Biochemist: The target is chorismate mutase from Legionella israelensis, possibly a single domain of it, and the binder is a 93-residue minibinder.

Target sequence: MSSIEQLRQKIENIDHDIIKHLAQRQELSRQIGLLKSKEGKAIIDPAQEKKLFRLYGQWCEKYHLPQSFIKNLFRIIIDYSRMVQKT

Starting binder: GKEIFKEYKKELEAQTDDPDEVEDKILDLGVENGKDKFLEAVKSGKIDLSSISSLFEYAKELFAEVLAEGLLDDDDAYIIASAIGEELEKELQ

Backbone model:
Amino acid sequence: MSSIEQLRQKIENIDHDIIKHLAQRQELSRQIGLLKSKEGKAIIDPAQEKKLFRLYGQWCEKYHLPQSFIKNLFRIIIDYSRMVQKT
Amino acid sequence: GKEIFKEYKKELEAQTDDPDEVEDKILDLGVENGKDKFLEAVKSGKIDLSSISSLFEYAKELFAEVLAEGLLDDDDAYIIASAIGEELEKELQ
């Protein structure tokens, strides 16, 4: 296996872990949505989301990733989570 | 309107030392201040209520001066657009 092929294998393993954690995140979001529905709360909590985006900024700094890219990625993830919570 | 955000932020900072409380209330102002404009834009077909990217881009346009002054950031614009979108979906059902 070439060194490029070895690195591609490692990327595949990481992508699998990313998808696994996204699935876990979605299940937690579903559980939160059920609790919010039970309590009559809105799906969107702006103060909580601002805290989360601050954490993303801090983690981007720690791992040397561009904040704009990571925040765009998590906007997509959050939008999907909200859509699931409405169903 | 950037002046409304400046004055309200000053008032809040005089009342509390908690930056999270100030930020929460500034987000609330963004939702209240922007909702009528979003509704007009949805009704006129300028923006698509089912498209978060349409709502987000409109929020950046609507709050452009507030964003330029650093009174809100892109995270705030996204959160405000999302919150207004949820409110309007409920009202227009």

Where do they meet?

Structural biologist: The site on the target takes in a loop from A42 to D45 and helical residues between P46 and K86. It is rich in positive charge, from K50, R54, K71, R75, R82 and K86, with nonpolar surface at I44, P46 and F53. Every structure and binding effect described here is computed rather than measured.

Biochemist: Each mutant is built on the running best and compared with it, beginning with the starting binder. What does the replacement D73→S do?

Structural biologist: It is predicted to weaken binding. D73 sits in a binder loop and forms a salt bridge with target K50, which neutral serine cannot do. Losing that bridge is a plausible cause, but the mutant cannot be placed reliably on the target, so its contacts are unknown. The starting binder stays.

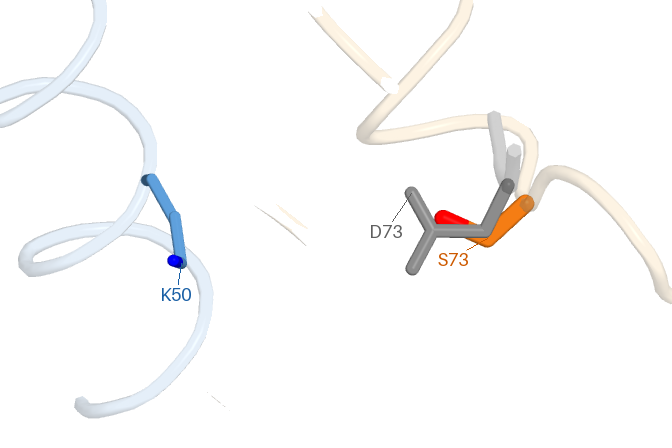
D73→S beside target K50, with the old side chain in gray, the new one in orange and the target in blue. Each close-up shows one of several predicted models, with close polar atoms joined by dashes; the description keeps to bonds found in a majority of the models.

Biochemist: What about D75→Y?

Structural biologist: This mutant is a poorer predicted binder, so D75 is retained. From the binder's fourth helix, the aspartate rests against target F53 and K71 and pairs with the charges of target K71 and R75. With tyrosine, the arrangement of the complex is uncertain. A bulky, neutral ring probably suits that basic patch less well than a compact acid.

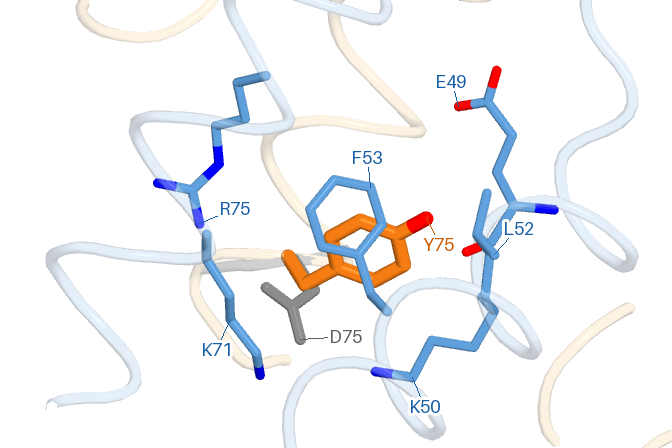
D75→Y laid onto the earlier design's pose, with target E49, K50, L52, F53, K71 and R75.

Biochemist: And D20→Y, in the binder's second helix?

Structural biologist: That is expected to enhance affinity, and the mutant becomes the running best. The aspartate forms a salt bridge with target R54, whereas tyrosine lies against that arginine. Binder E23 also loses its packing and salt bridge with target K50. Arginine offers a flat surface as well as a charge, so close packing may be worth more here than the ion pair.

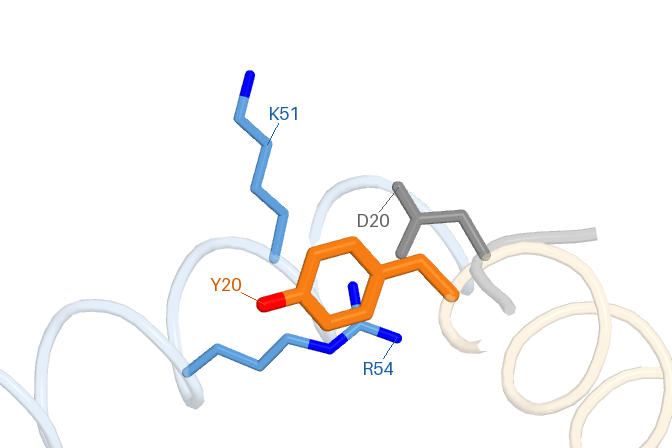
D20→Y with target K51 and R54.

Biochemist: How does S82→G fare?

Structural biologist: It is predicted to strengthen binding and is carried forward with Y20. Serine, in the binder's fourth helix, hydrogen-bonds to target R82, while glycine only grazes target I44 and R82. Binder Y78 now packs against target I78 and R82, although binder E86 stops packing against target I44. Glycine usually costs helix stability, but removing the side chain may let Y78 settle more closely.

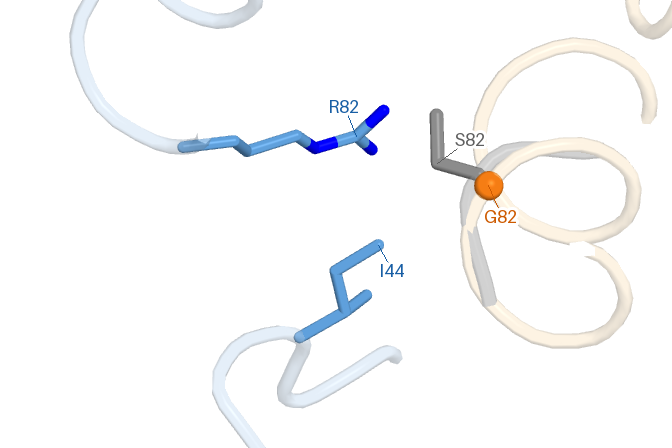
S82→G with target I44 and R82.

Biochemist: What happens with Y20→F?

Structural biologist: Predicted affinity is essentially unchanged, and Y20 stays. Phenylalanine leans on target R54 just as tyrosine does, which suggests that the hydroxyl adds little.

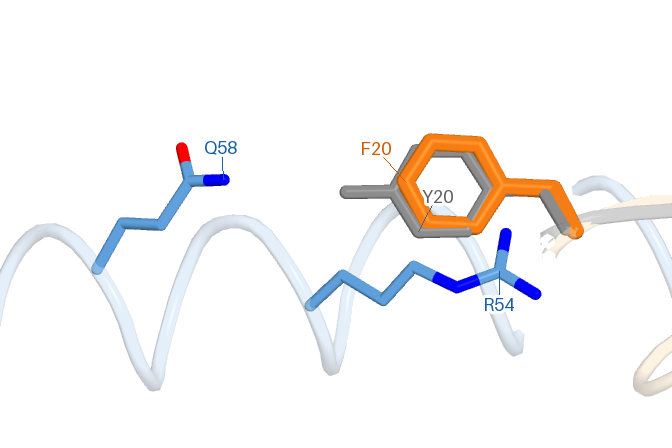
Y20→F with target R54 and Q58.

Biochemist: And D76→V, in the binder's fourth helix?

Structural biologist: It is expected to reduce affinity sharply and is dropped. D76 forms a salt bridge with target K50, but valine finds no lasting partner. Binder D73 loses its own bridge to that lysine, and binder D24 loses contact with target A47 and R54. Binder Y20 and E23 pick up contacts with target K50, apparently without compensating. I infer that D76 anchors an acidic cluster around the lysine.

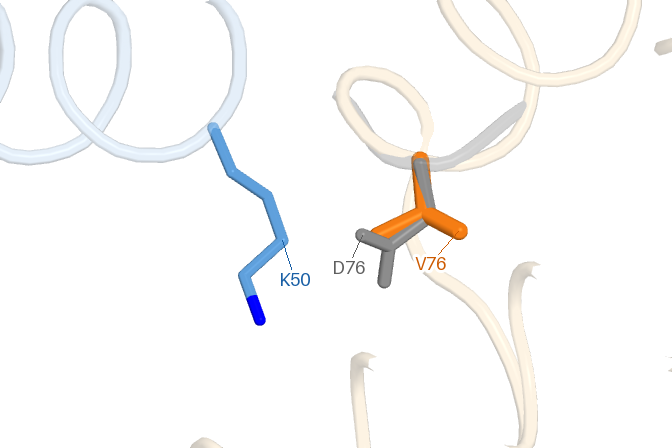
D76→V with target K50.

Biochemist: What does D28→Y do?

Structural biologist: This mutant is expected to be a stronger binder, so Y28 joins Y20 and G82 in the running best. The aspartate, in the binder's second helix, has no persistent contact with the target. Tyrosine reaches target P46 and A47, packs against both and hydrogen-bonds to the backbone of that alanine. The gain probably comes from covering these small nonpolar residues while satisfying a polar backbone group.

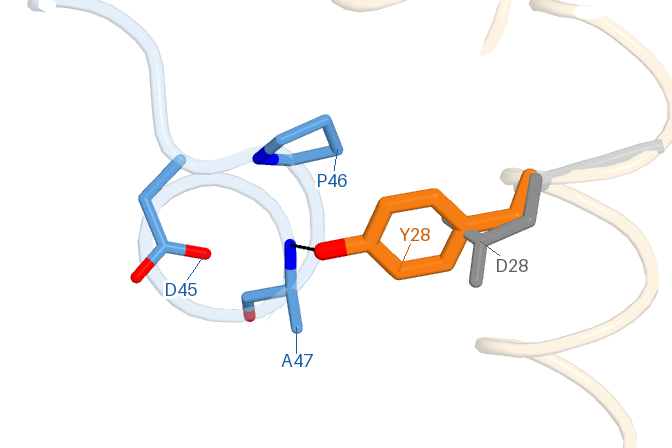
D28→Y with target D45, P46 and A47.

Biochemist: How about K10→A, in the binder's first helix?

Structural biologist: Binding is predicted to stay about the same. Neither lysine nor alanine engages the target steadily from there, and K10 is kept.

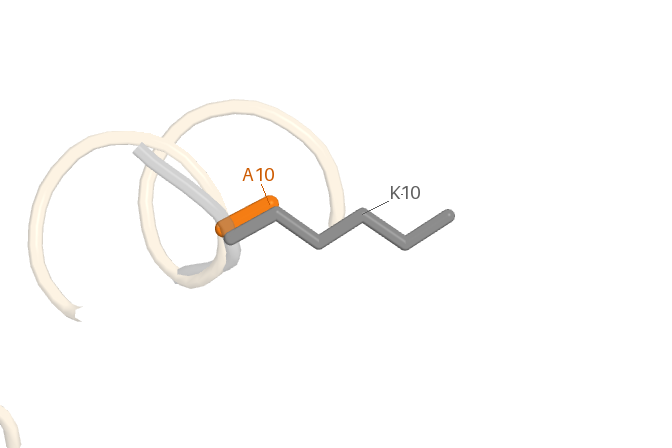
K10→A, with no target residue near enough to draw.

Biochemist: And Y20→N?

Structural biologist: It is a comparable predicted binder, so Y20 remains. Asparagine still packs against target R54 and adds hydrogen bonding to it, including through the backbone. An aromatic ring therefore seems unnecessary. Tyrosine, phenylalanine and asparagine are all neutral and all lie against the arginine, and either feature could explain their advantage over aspartate.

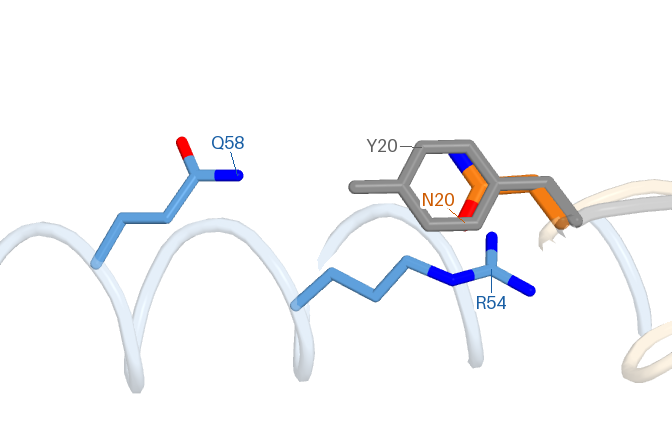
Y20→N with target R54 and Q58.

Biochemist: What comes of E7→K?

Structural biologist: Expected affinity hardly moves, and E7 stays. The replacement reverses a charge in the binder's first helix, but neither side chain holds a contact with the target.

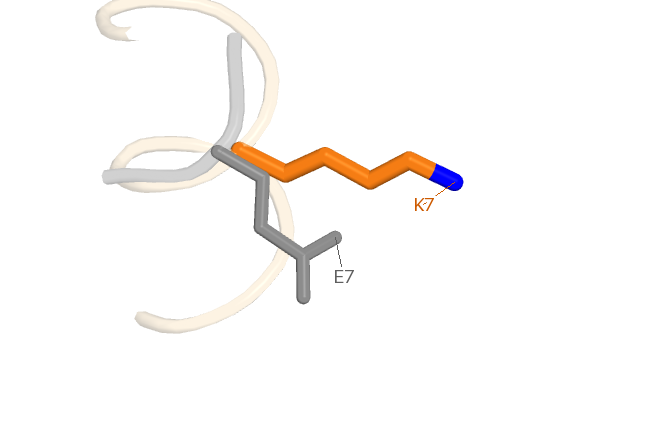
E7→K, with no target residue close enough to show.

Biochemist: What about L27→V?

Structural biologist: The mutant is expected to be a weaker binder and is set aside. Leucine, in the binder's second helix, spans target P46 and K50, while the shorter valine touches only the proline. Binder Y28 gains a hydrogen bond to target D45, which does not appear to make up for the lost reach.

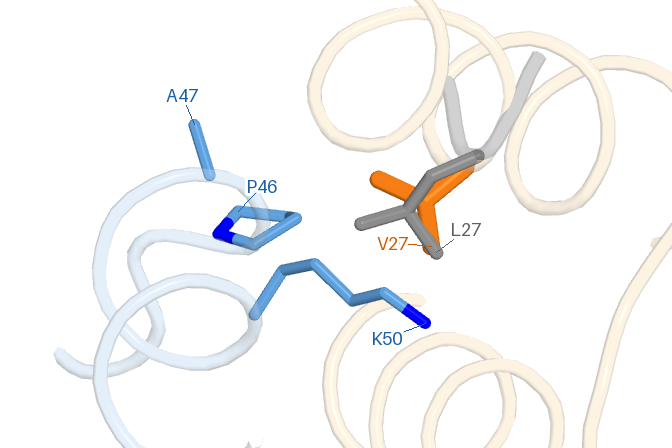
L27→V with target P46, A47 and K50.

Biochemist: And K37→D?

Structural biologist: No real change in binding is predicted, so K37 remains. Although it belongs to the binder's second helix, neither residue at this position has a stable target partner. Adding negative charge away from the basic site seems to bring no benefit here.

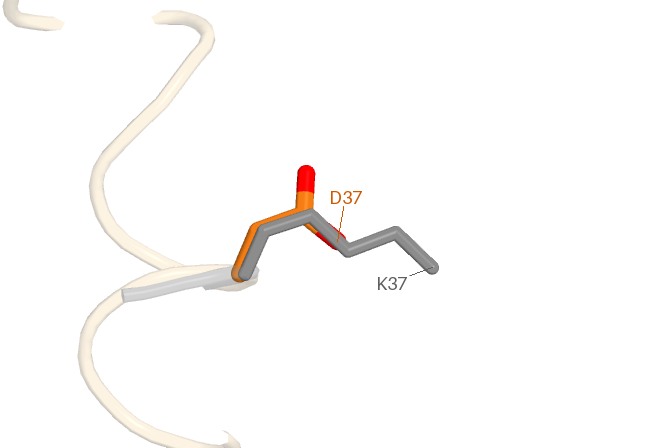
K37→D, with no target residue within drawing range.

Biochemist: How does F56→Y turn out?

Structural biologist: It is expected to leave affinity much as it is, and F56 is kept. Either ring, projecting from the binder's third helix, rests on target R75. Tyrosine adds a hydrogen bond to that arginine, but this may merely replace bonds that both groups would make with water.

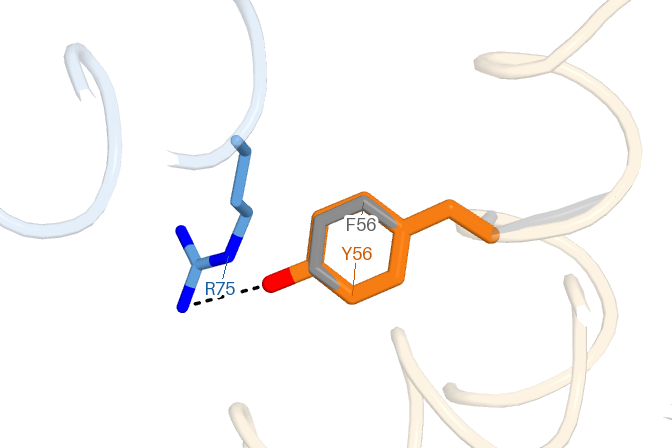
F56→Y with target R75.

Biochemist: What does L27→I do?

Structural biologist: This replacement is predicted to weaken binding, so leucine stays. Isoleucine keeps the contact with target K50 but loses target P46, and binder Y28 gives up its packing and hydrogen bond with target A47. Valine and isoleucine both branch close to the backbone, and each preserves only part of leucine's contact. Since isoleucine matches leucine in size, shape seems to matter.

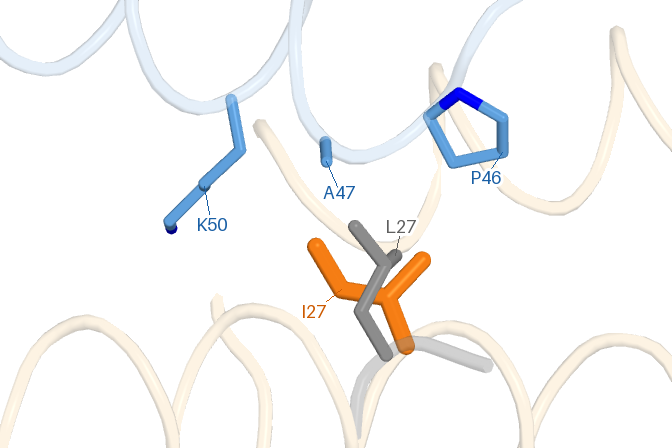
L27→I with target P46, A47 and K50.

Biochemist: And A83→V, in the binder's fourth helix?

Structural biologist: That gives a poorer predicted binder and is not carried forward. Alanine only brushes target I44 and P46, and valine packs more fully against that isoleucine. However, binder D24 loses its salt bridge with target R54, and binder Y28 loses its hold on target A47. The extra bulk may shift the binder enough to disturb its second helix's contacts.

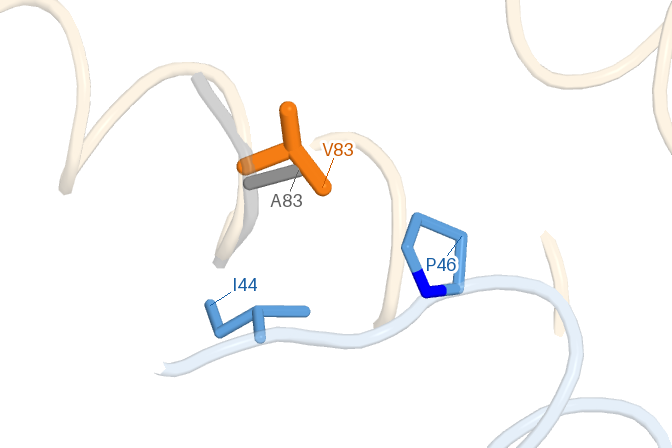
A83→V with target I44 and P46.

Biochemist: What happens with I79→L?

Structural biologist: The mutant is expected to be a much weaker binder, and I79 is retained. From the binder's fourth helix, both side chains pack against target P46, E49 and K50. The mutant even adds contacts: binder Y28 with target D45, binder D75 with target K50, and binder A83 with target P46. The contacts do not explain so large a loss.

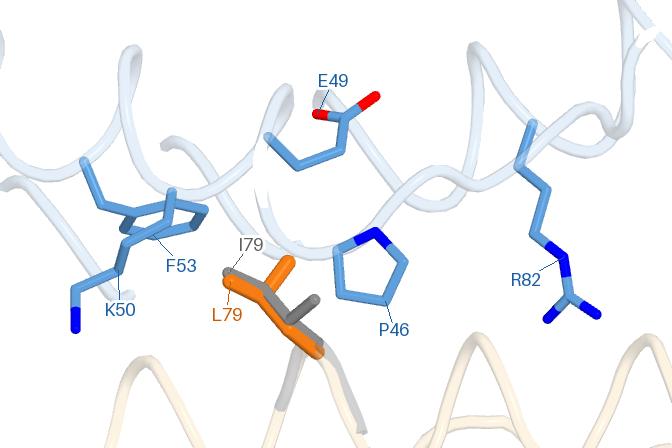
I79→L with target P46, E49, K50, F53 and R82.

Biochemist: How about D24→Y?

Structural biologist: It is expected to reduce affinity, so D24 stays. This aspartate in the binder's second helix touches target A47 and forms a salt bridge with target R54. Tyrosine lies against target A47, K50 and R54 and hydrogen-bonds to the arginine, while binder E23 gains packing against target K50. Here the charge pair seems more valuable than the extra surface, in contrast to binder position 20.

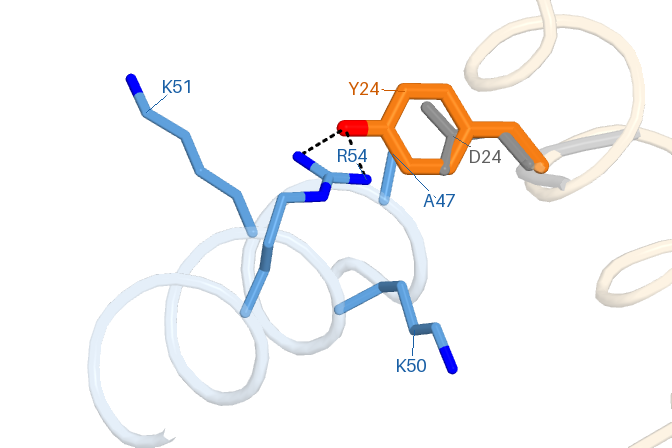
D24→Y with target A47, K50, K51 and R54.

Biochemist: Which design is the best overall?

Structural biologist: The one carrying D20→Y, D28→Y and S82→G. It is a far better predicted binder than the starting design, and its interface is modelled with confidence.

Final sequence: GKEIFKEYKKELEAQTDDPYEVEDKILYLGVENGKDKFLEAVKSGKIDLSSISSLFEYAKELFAEVLAEGLLDDDDAYIIAGAIGEELEKELQ

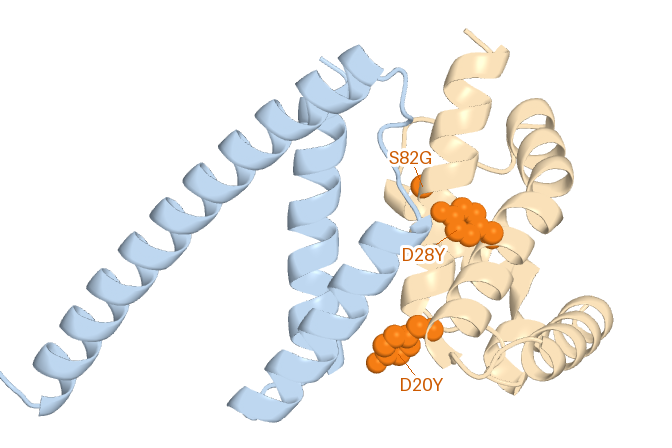
The whole final complex, with the target in pale blue, the binder in pale orange and the side chains that differ from the start as orange spheres.

Biochemist: So what does this target want from a binder?

Structural biologist: The predictions favor precisely placed acids around well-fitted packing. Binder D73 and D76 pair with target K50, binder D75 with target K71 and R75, and binder D24 with target R54. Against the target stretch from P46 to K50, they favor leucine at binder position 27, tyrosine at 28 and isoleucine at 79. Binder position 20 does best with a neutral side chain that lies against target R54, and binder positions 82 and 83 with small residues, glycine and alanine respectively.

Binder Y78 also packs and hydrogen-bonds across target R75, D79 and R82, binder E86 holds the backbone of target I43 and I44, and binder E89 pairs with target K86, though no mutant tests these.

The predictions argue against replacing those four aspartates with neutral residues, above all D76, against adding bulk at binder position 83, and against treating leucine and isoleucine as interchangeable. Charge changes away from the interface make little predicted difference, and extra contacts alone do not ensure a better predicted binder.